# Side-chain substitutions in a minibinder against a YwqK family antitoxin

The target is the YwqK family antitoxin of a toxin-antitoxin system from a Marinimicrobia bacterium.

Target sequence: MGKRLLFIALLVGFGCAKPINDETLIDKDGLKYHPDTNELYSGKVFKNRMGGKKEFEGSYKDGKKDGLWTDYHENGQKKSEGNHKDGKLDGLWTNWYENEQKSSEITYKNGKQYIIRTYKDGKREGLWTWWYANGQKFYEDIYKDGELIESKKWDRDGNLIED

Starting binder sequence: QIIDLLKIVKKAEKSKDYEKTIERLKKYKKEVKKTEKDPKEKKRIIKILEDLLEYFKKKAVKQ

Co-folded model of the target and the binder:
């Protein structure tokens, strides 16, 4: 009982918790391989800046980026965070200024942007864009200091609609 | 005004026609800008409508 359970617990702990340095992975044709086993890598990674602070961390599955990825500013605060699926950006990605305030939120599906939202000083600022599933723009709004100053709408054929 | 907004949202949840919901909210926003006399209340209501418009634009593109 004790030794088998201990081995299982150690394997689960090592397999789940131990990230490796991303720079040690072998890149072949856009896929990441473990340097010791030459197998497609599935597991956690990190990369540190020259000053020792973390640059990014994330995971691979079968050699492709997968799951949560976090990038960091030089001051150690989060810069961007979101998911990959099958090596492509997927779902909500959040970006921050160095002062920890949100700078943007971008929603991806299969590596393509579907929604862009931008912020400054905690307020809507800059470009806010939505796309149809076919890749044509749906709405494009411009904000300044939290106020909508311009809005454009298109139909699914790409025609601008006047309101 | 709250009752009118609840009706628009409830209709959207039932119909799942988020594009029509966006148009209803835009129309309502224009009416509030025209008819609401209290500047603080006007600003508050417009903010709620812009948040709802963002929400339904998001729903429309994810559908």
């Amino acid at each position: 009982m004790g030794k088998r359970l201990l081995f299982i617990a150690l394997l689960v702990g090592f397999g789940c918790a131990k990230p490796i340095n991303d720079e040690t992975l072998i890149d072949k044709d856009g896929l990441k391989y473990h340097p010791d086993t030459n197998e497609l890598y599935s597991g956690k990674v990190f990369k540190n800046r020259m000053g020792g602070k973390k640059e990014f961390e994330g995971s691979y599955k079968d050699g492709k980026k997968d799951g949560l990825w976090t990038d960091y500013h030089e001051n150690g605060q989060k810069k961007s965070e979101g998911n990959h699926k099958d090596g492509k950006l997927d779902g909500l990605w959040t970006n921050w200024y160095e002062n920890e305030q949100k700078s943007s939120e971008i929603t991806y599906k299969n590596g393509k942007q579907y929604i862009i939202r931008t912020y400054k000083d905690g307020k809507r600022e800059g470009l806010w864009t939505w796309w149809y599933a076919n890749g044509q723009k749906f709405y494009e709004d411009i904000y300044k200091d939290g106020e909508l100053i311009e809005s454009k709408k298109w139909d699914r054929d790409g025609n601008l609609i006047e309101d | 005004q709250i009752i009118d907004l609840l009706k628009i949202v409830k209709k959207a949840e039932k119909s799942k026609d988020y594009e029509k919901t966006i148009e209803r909210l835009k129309k309502y926003k224009k009416e509030v800008k025209k008819t609401e006399k209290d500047p603080k209340e006007k600003k508050r209501i417009i903010k709620i409508l812009e948040d709802l418009l963002e929400y339904f634009k998001k729903k429309a593109v994810k559908q």

All structures and outcomes described here are computed predictions, plausible but not verified by experiment.

Trial 1. The substitution is K to H at position 26, in the binder's second helix, where lysine hydrogen-bonds to target Y139. The variant ranks worse than the starting design, which remains the running best. It cannot be placed reliably on the target, so no new contacts are available to explain the loss.

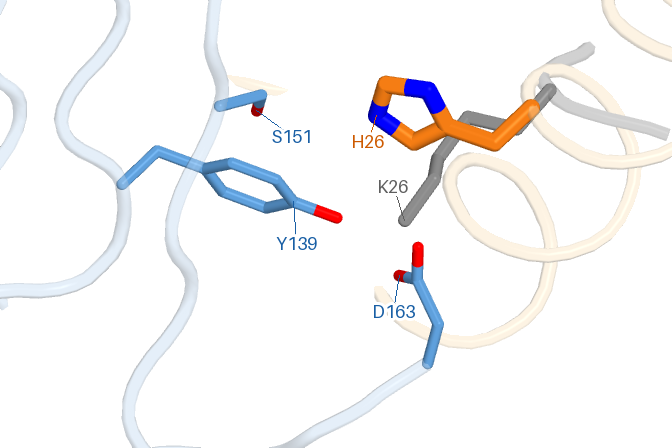
K to H at binder position 26, with the old side chain in gray, the new one in orange, and target Y139, S151 and D163 in blue. Here and below, any dashes link polar atoms that lie close in one sampled model; the text follows the consensus of the predictions, so the two can differ.

Trial 2. In the third helix, K to S at position 57 replaces a lysine that lies against target W130, F138 and Y139 and forms a salt bridge with D141. This design ranks far worse, and its placement is uncertain. Lysine probably serves two purposes, offering its hydrocarbon stem to the aromatic rings and its charged tip to the aspartate. Serine can supply neither.

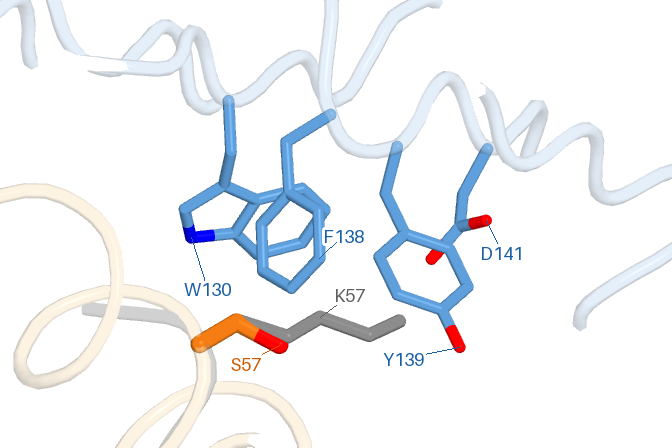
K to S at position 57, overlaid on the earlier pose beside target W130, F138, Y139 and D141.

Trial 3. The second helix receives K to Y at position 29, where lysine only grazes target L148. The result ranks worse. No dependable arrangement of the complex emerges, which leaves the cause open.

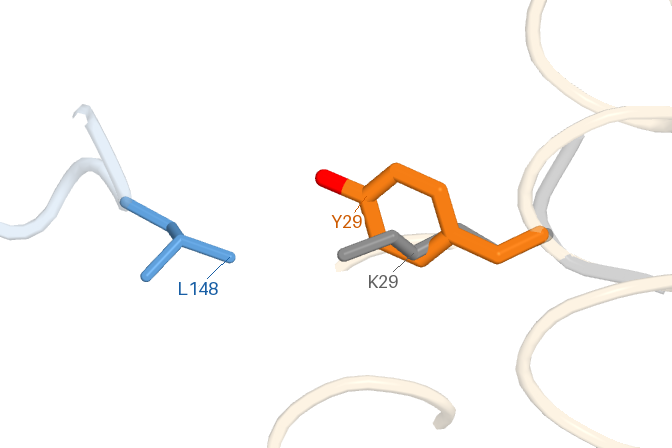
K to Y at position 29, overlaid on the earlier pose beside target L148.

Trial 4. D to S at position 51 changes a third-helix aspartate that forms a salt bridge with target R124. The variant ranks worse than the starting design. Its binding geometry is unresolved, but the loss of a negative partner for the arginine is a likely cause.

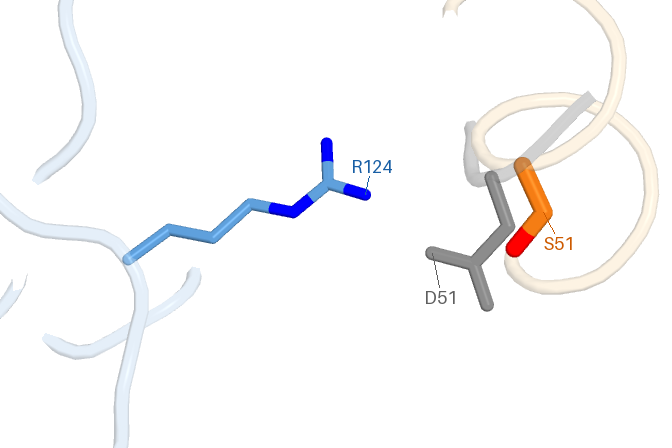
D to S at position 51, with target R124.

Trial 5. Two substitutions come together: K to Y at position 29 and E to A at position 50. The lysine grazes target L148, while the glutamate, in the third helix, has a backbone hydrogen bond with target R124. The pair ranks far better, and both substitutions pass into the new running best. Binder Y29 rests against target L148 and hydrogen-bonds to its backbone, and A50 packs against target R124. Elsewhere, binder K33 gains a salt bridge to target E147, and binder E19 replaces E23 as the partner of target K153. Binder K26 trades its hydrogen bond to target Y139 for packing, and K57 loses touch with target F138. Since the tyrosine alone ranks worse, the smaller, neutral alanine may allow a seating in which the ring becomes useful. The alanine is not tested alone, so its independent effect is unknown.

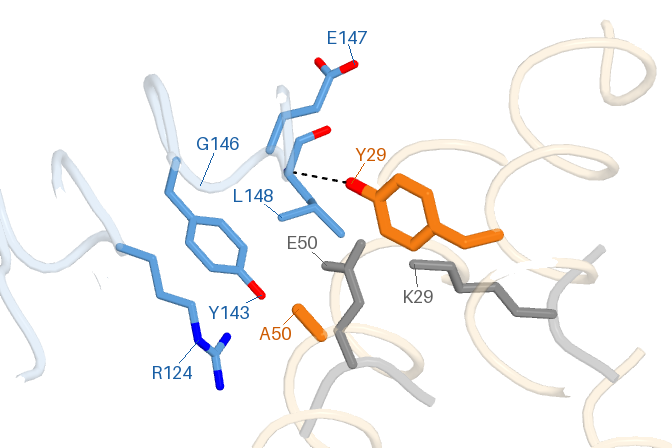
K to Y at position 29 and E to A at position 50, with target R124, Y143, G146, E147 and L148.

Trial 6. Y to F at position 29 removes the hydroxyl from the tyrosine that packs against target L148 and bonds to its backbone. The design ranks far worse than the running best. Phenylalanine contacts target E147 and L148, and binder I46 gains contact with E147, but the hydrogen bond is gone. So are the contacts of binder E19, I22 and K26 with target R156, F138 and Y139, respectively. The hydroxyl appears to help hold the second helix in register.

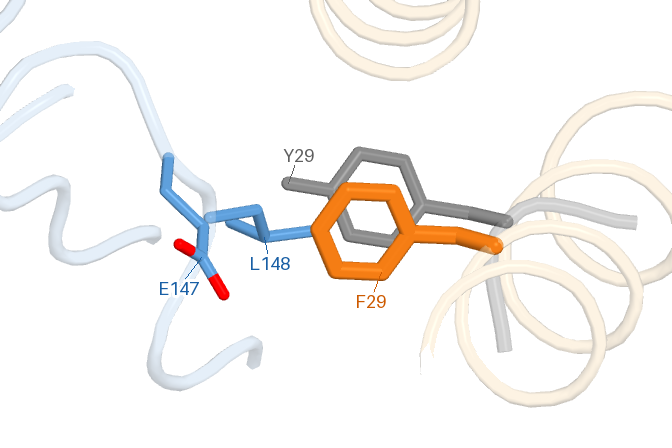
Y to F at position 29, with target E147 and L148.

Trial 7. Near the end of the third helix, A to W at position 60 replaces an alanine that sits against target F138. It ranks far worse, with no trustworthy placement. A space suited to a methyl group probably cannot take an indole ring.

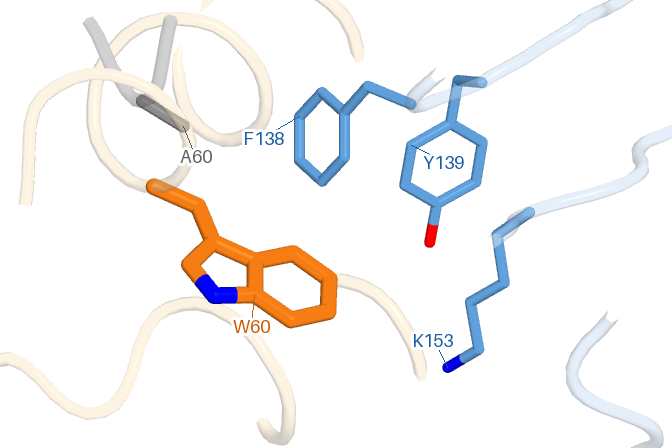
A to W at position 60, with target F138, Y139 and K153.

Trial 8. The third helix takes K to F at position 47 and E to Q at position 54. The lysine merely brushes target R124, whereas the glutamate lies against target R117, W128 and W130 and forms salt bridges with R117 and R124. The combination ranks far worse and yields no reliable complex. Neutralizing the partner of two arginines is a plausible cause, although the new phenylalanine may also contribute.

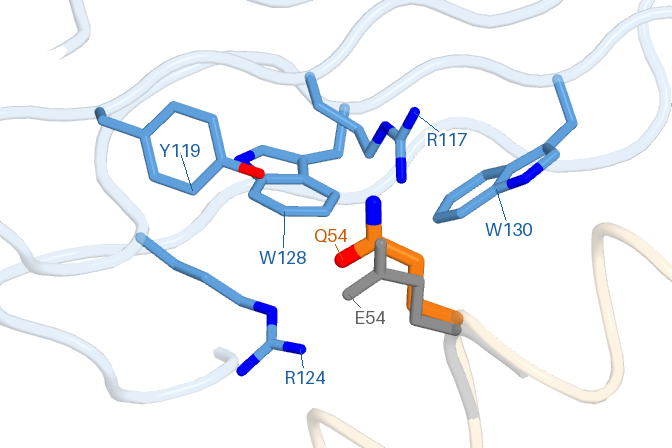
E to Q at position 54, overlaid on the earlier pose beside target R117, Y119, R124, W128 and W130.

Trial 9. K to A at position 57 shortens the lysine that now packs against target W130 and Y139 and pairs with D141. The variant ranks far worse, and its position on the target is uncertain. Alanine fares like serine, suggesting that a small residue, polar or not, is inadequate here.

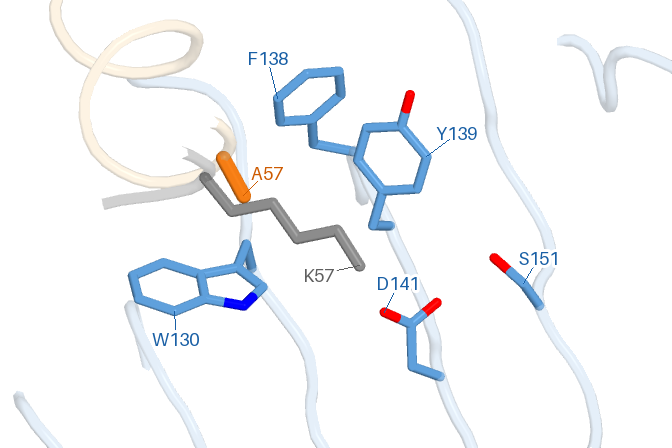
K to A at position 57, with target W130, F138, Y139 and D141.

Trial 10. E to K at position 23, in the second helix, accompanies D to E at position 51. The original residues hydrogen-bond to target Y139 and pair with target R124, respectively. Together the substitutions rank far worse. Binder E51 keeps the salt bridge, but K23 loses the hydrogen bond and only skims target D163. Binder Y29 gains contact with target E147, while the contacts of E19, I22 and K26 lost in trial 6 disappear again. This pattern suggests that the charge reversal unsettles the second helix, though neither substitution is isolated.

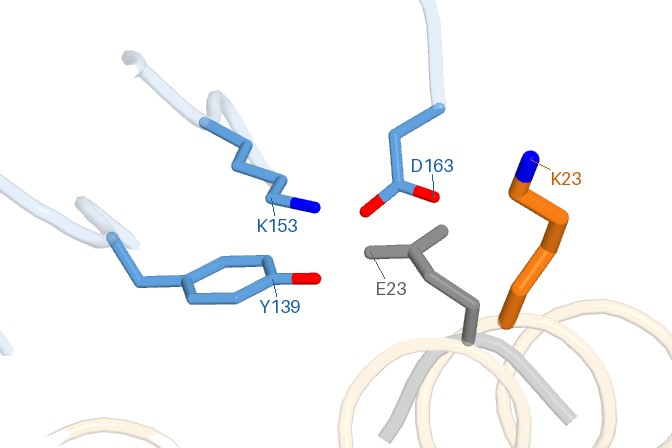
E to K at position 23, with target Y139, K153 and D163.

Trial 11. I to V at position 22 trims one carbon from a second-helix residue lying against target F138 and Y139. The design ranks worse. Valine keeps only the Y139 contact, and binder K26 and E54 lose their packing against target Y139 and W128, respectively. Isoleucine's extra reach seems necessary to span both rings.

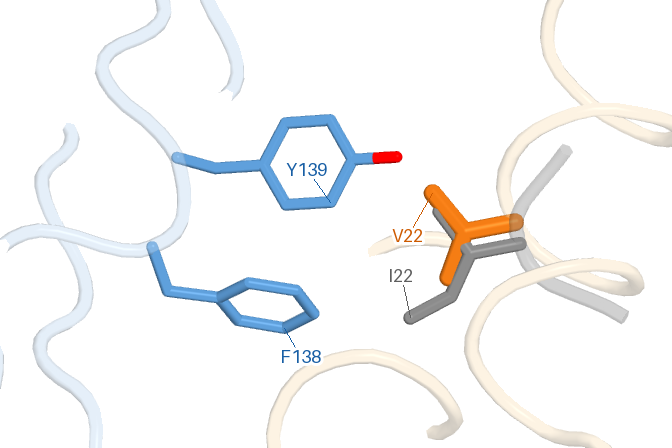
I to V at position 22, with target F138 and Y139.

Trial 12. I to A at position 22 is combined with Y to T at position 29, changing the residues that meet target F138 and Y139 at one site and L148 at the other. This variant ranks far worse and has no well-defined pose. Both smaller side chains probably fall short of their partners, but their effects cannot be separated.

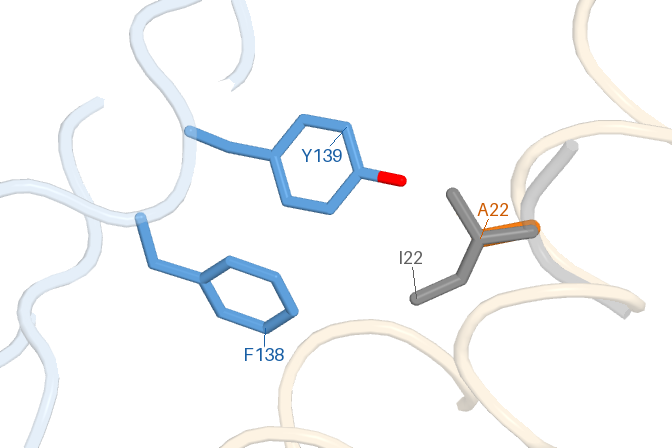
I to A at position 22, with target F138 and Y139.

Trial 13. I to F at position 22 puts a ring where isoleucine meets target F138 and Y139. The result ranks far worse, without a credible placement. Taken with the valine result, this suggests a site sensitive to size and shape, where more hydrophobic bulk does not ensure a fit.

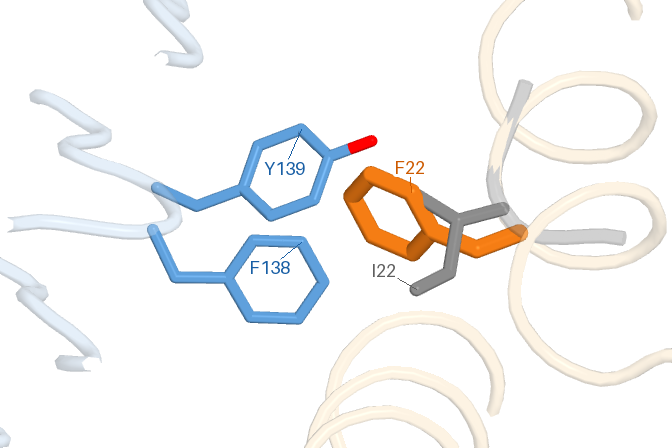
I to F at position 22, with target F138 and Y139.

Trial 14. The substitutions are K to E at position 30 and K to R at position 57. Binder K30, in the second helix, pairs with target D163, while K57 lies against target W130 and Y139 and pairs with D141. The design ranks far worse, and its contacts cannot be assigned with confidence. Glutamate may repel D163, and arginine's broad tip may fit poorly despite its conserved charge. Either could account for the result.

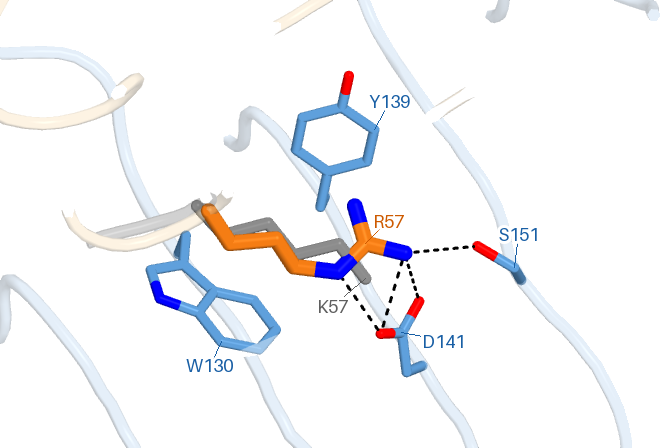
K to R at position 57, with target W130, Y139, D141 and S151.

Trial 15. V to I at position 61 adds one carbon at the end of the third helix, where valine touches target Y114, W130 and F138. The variant ranks better and becomes the running best. Isoleucine keeps those contacts, reaches target I115 and gains a backbone hydrogen bond with Y114. Binder K57 also regains contact with target F138. The larger side chain probably fills this hydrophobic patch more completely.

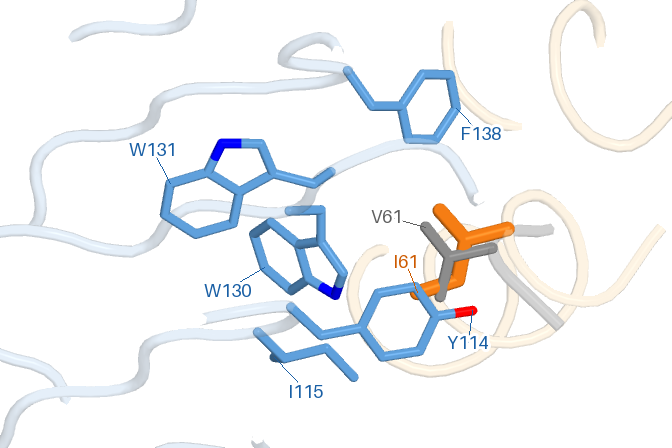
V to I at position 61, with target Y114, I115, W130, W131 and F138.

Trial 16. K to H at position 26 is applied to the running best, in which the lysine forms a salt bridge with target D163. The design ranks better, and the substitution is kept. Histidine packs against target Y139. Binder E23 gives up its hydrogen bond to Y139, escapes the like charge of D163 and pairs with target K153, while binder A50 gains contact with target Y143. The same substitution ranks worse in trial 1, where lysine is hydrogen-bonded to Y139, so the intervening changes probably create a setting that suits the compact ring.

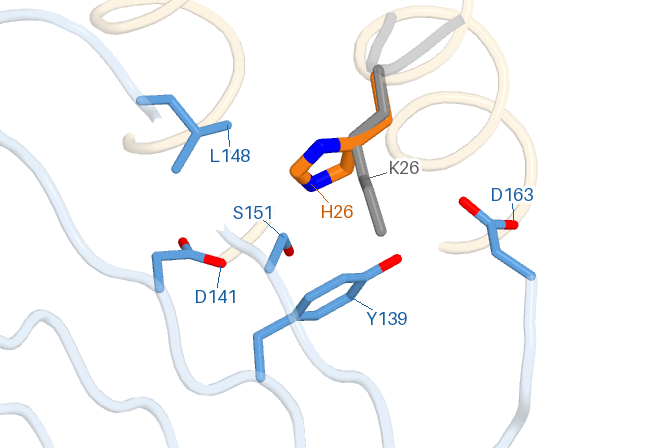
K to H at position 26, with target Y139, D141, L148, S151 and D163.

The best design overall comes from trial 16 and carries H26, Y29, A50 and I61. It ranks far better than the starting design, and its interface is predicted with confidence.

Final binder sequence: QIIDLLKIVKKAEKSKDYEKTIERLHKYYKEVKKTEKDPKEKKRIIKILADLLEYFKKKAIKQ

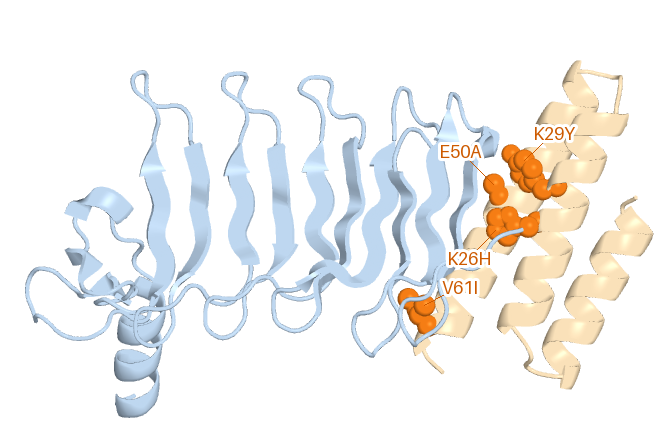
The whole final complex, with the target in pale blue, the binder in pale orange and the side chains that differ from the start as orange spheres.

The predictions favor two helices that lay closely fitted side chains across the target's aromatic strands. Around target F138 and its neighbors, this means isoleucine at binder positions 22 and 61, a small alanine at 60, and a lysine at 57 that crosses the rings to reach target D141. Tyrosine at position 29 is favored in the company of alanine at 50, supplying a hydrogen bond to the backbone of target L148. In that setting, with I61 present, histidine at 26 suits target Y139.

Around this core, the favored design matches charges. Binder D51 and E54 face target R124, with E54 also reaching R117. Binder E19 and E23 meet target R156 and K153, and binder K30 and K33 meet target D163 and E147. The predictions disfavor shortening K57, shrinking or enlarging I22, placing tryptophan at 60, removing the hydroxyl of Y29 and replacing D51 with serine. Neutralizing E54, reversing the charge at 23 or 30, and placing arginine at 57 also look unfavorable, although that evidence comes only from paired substitutions.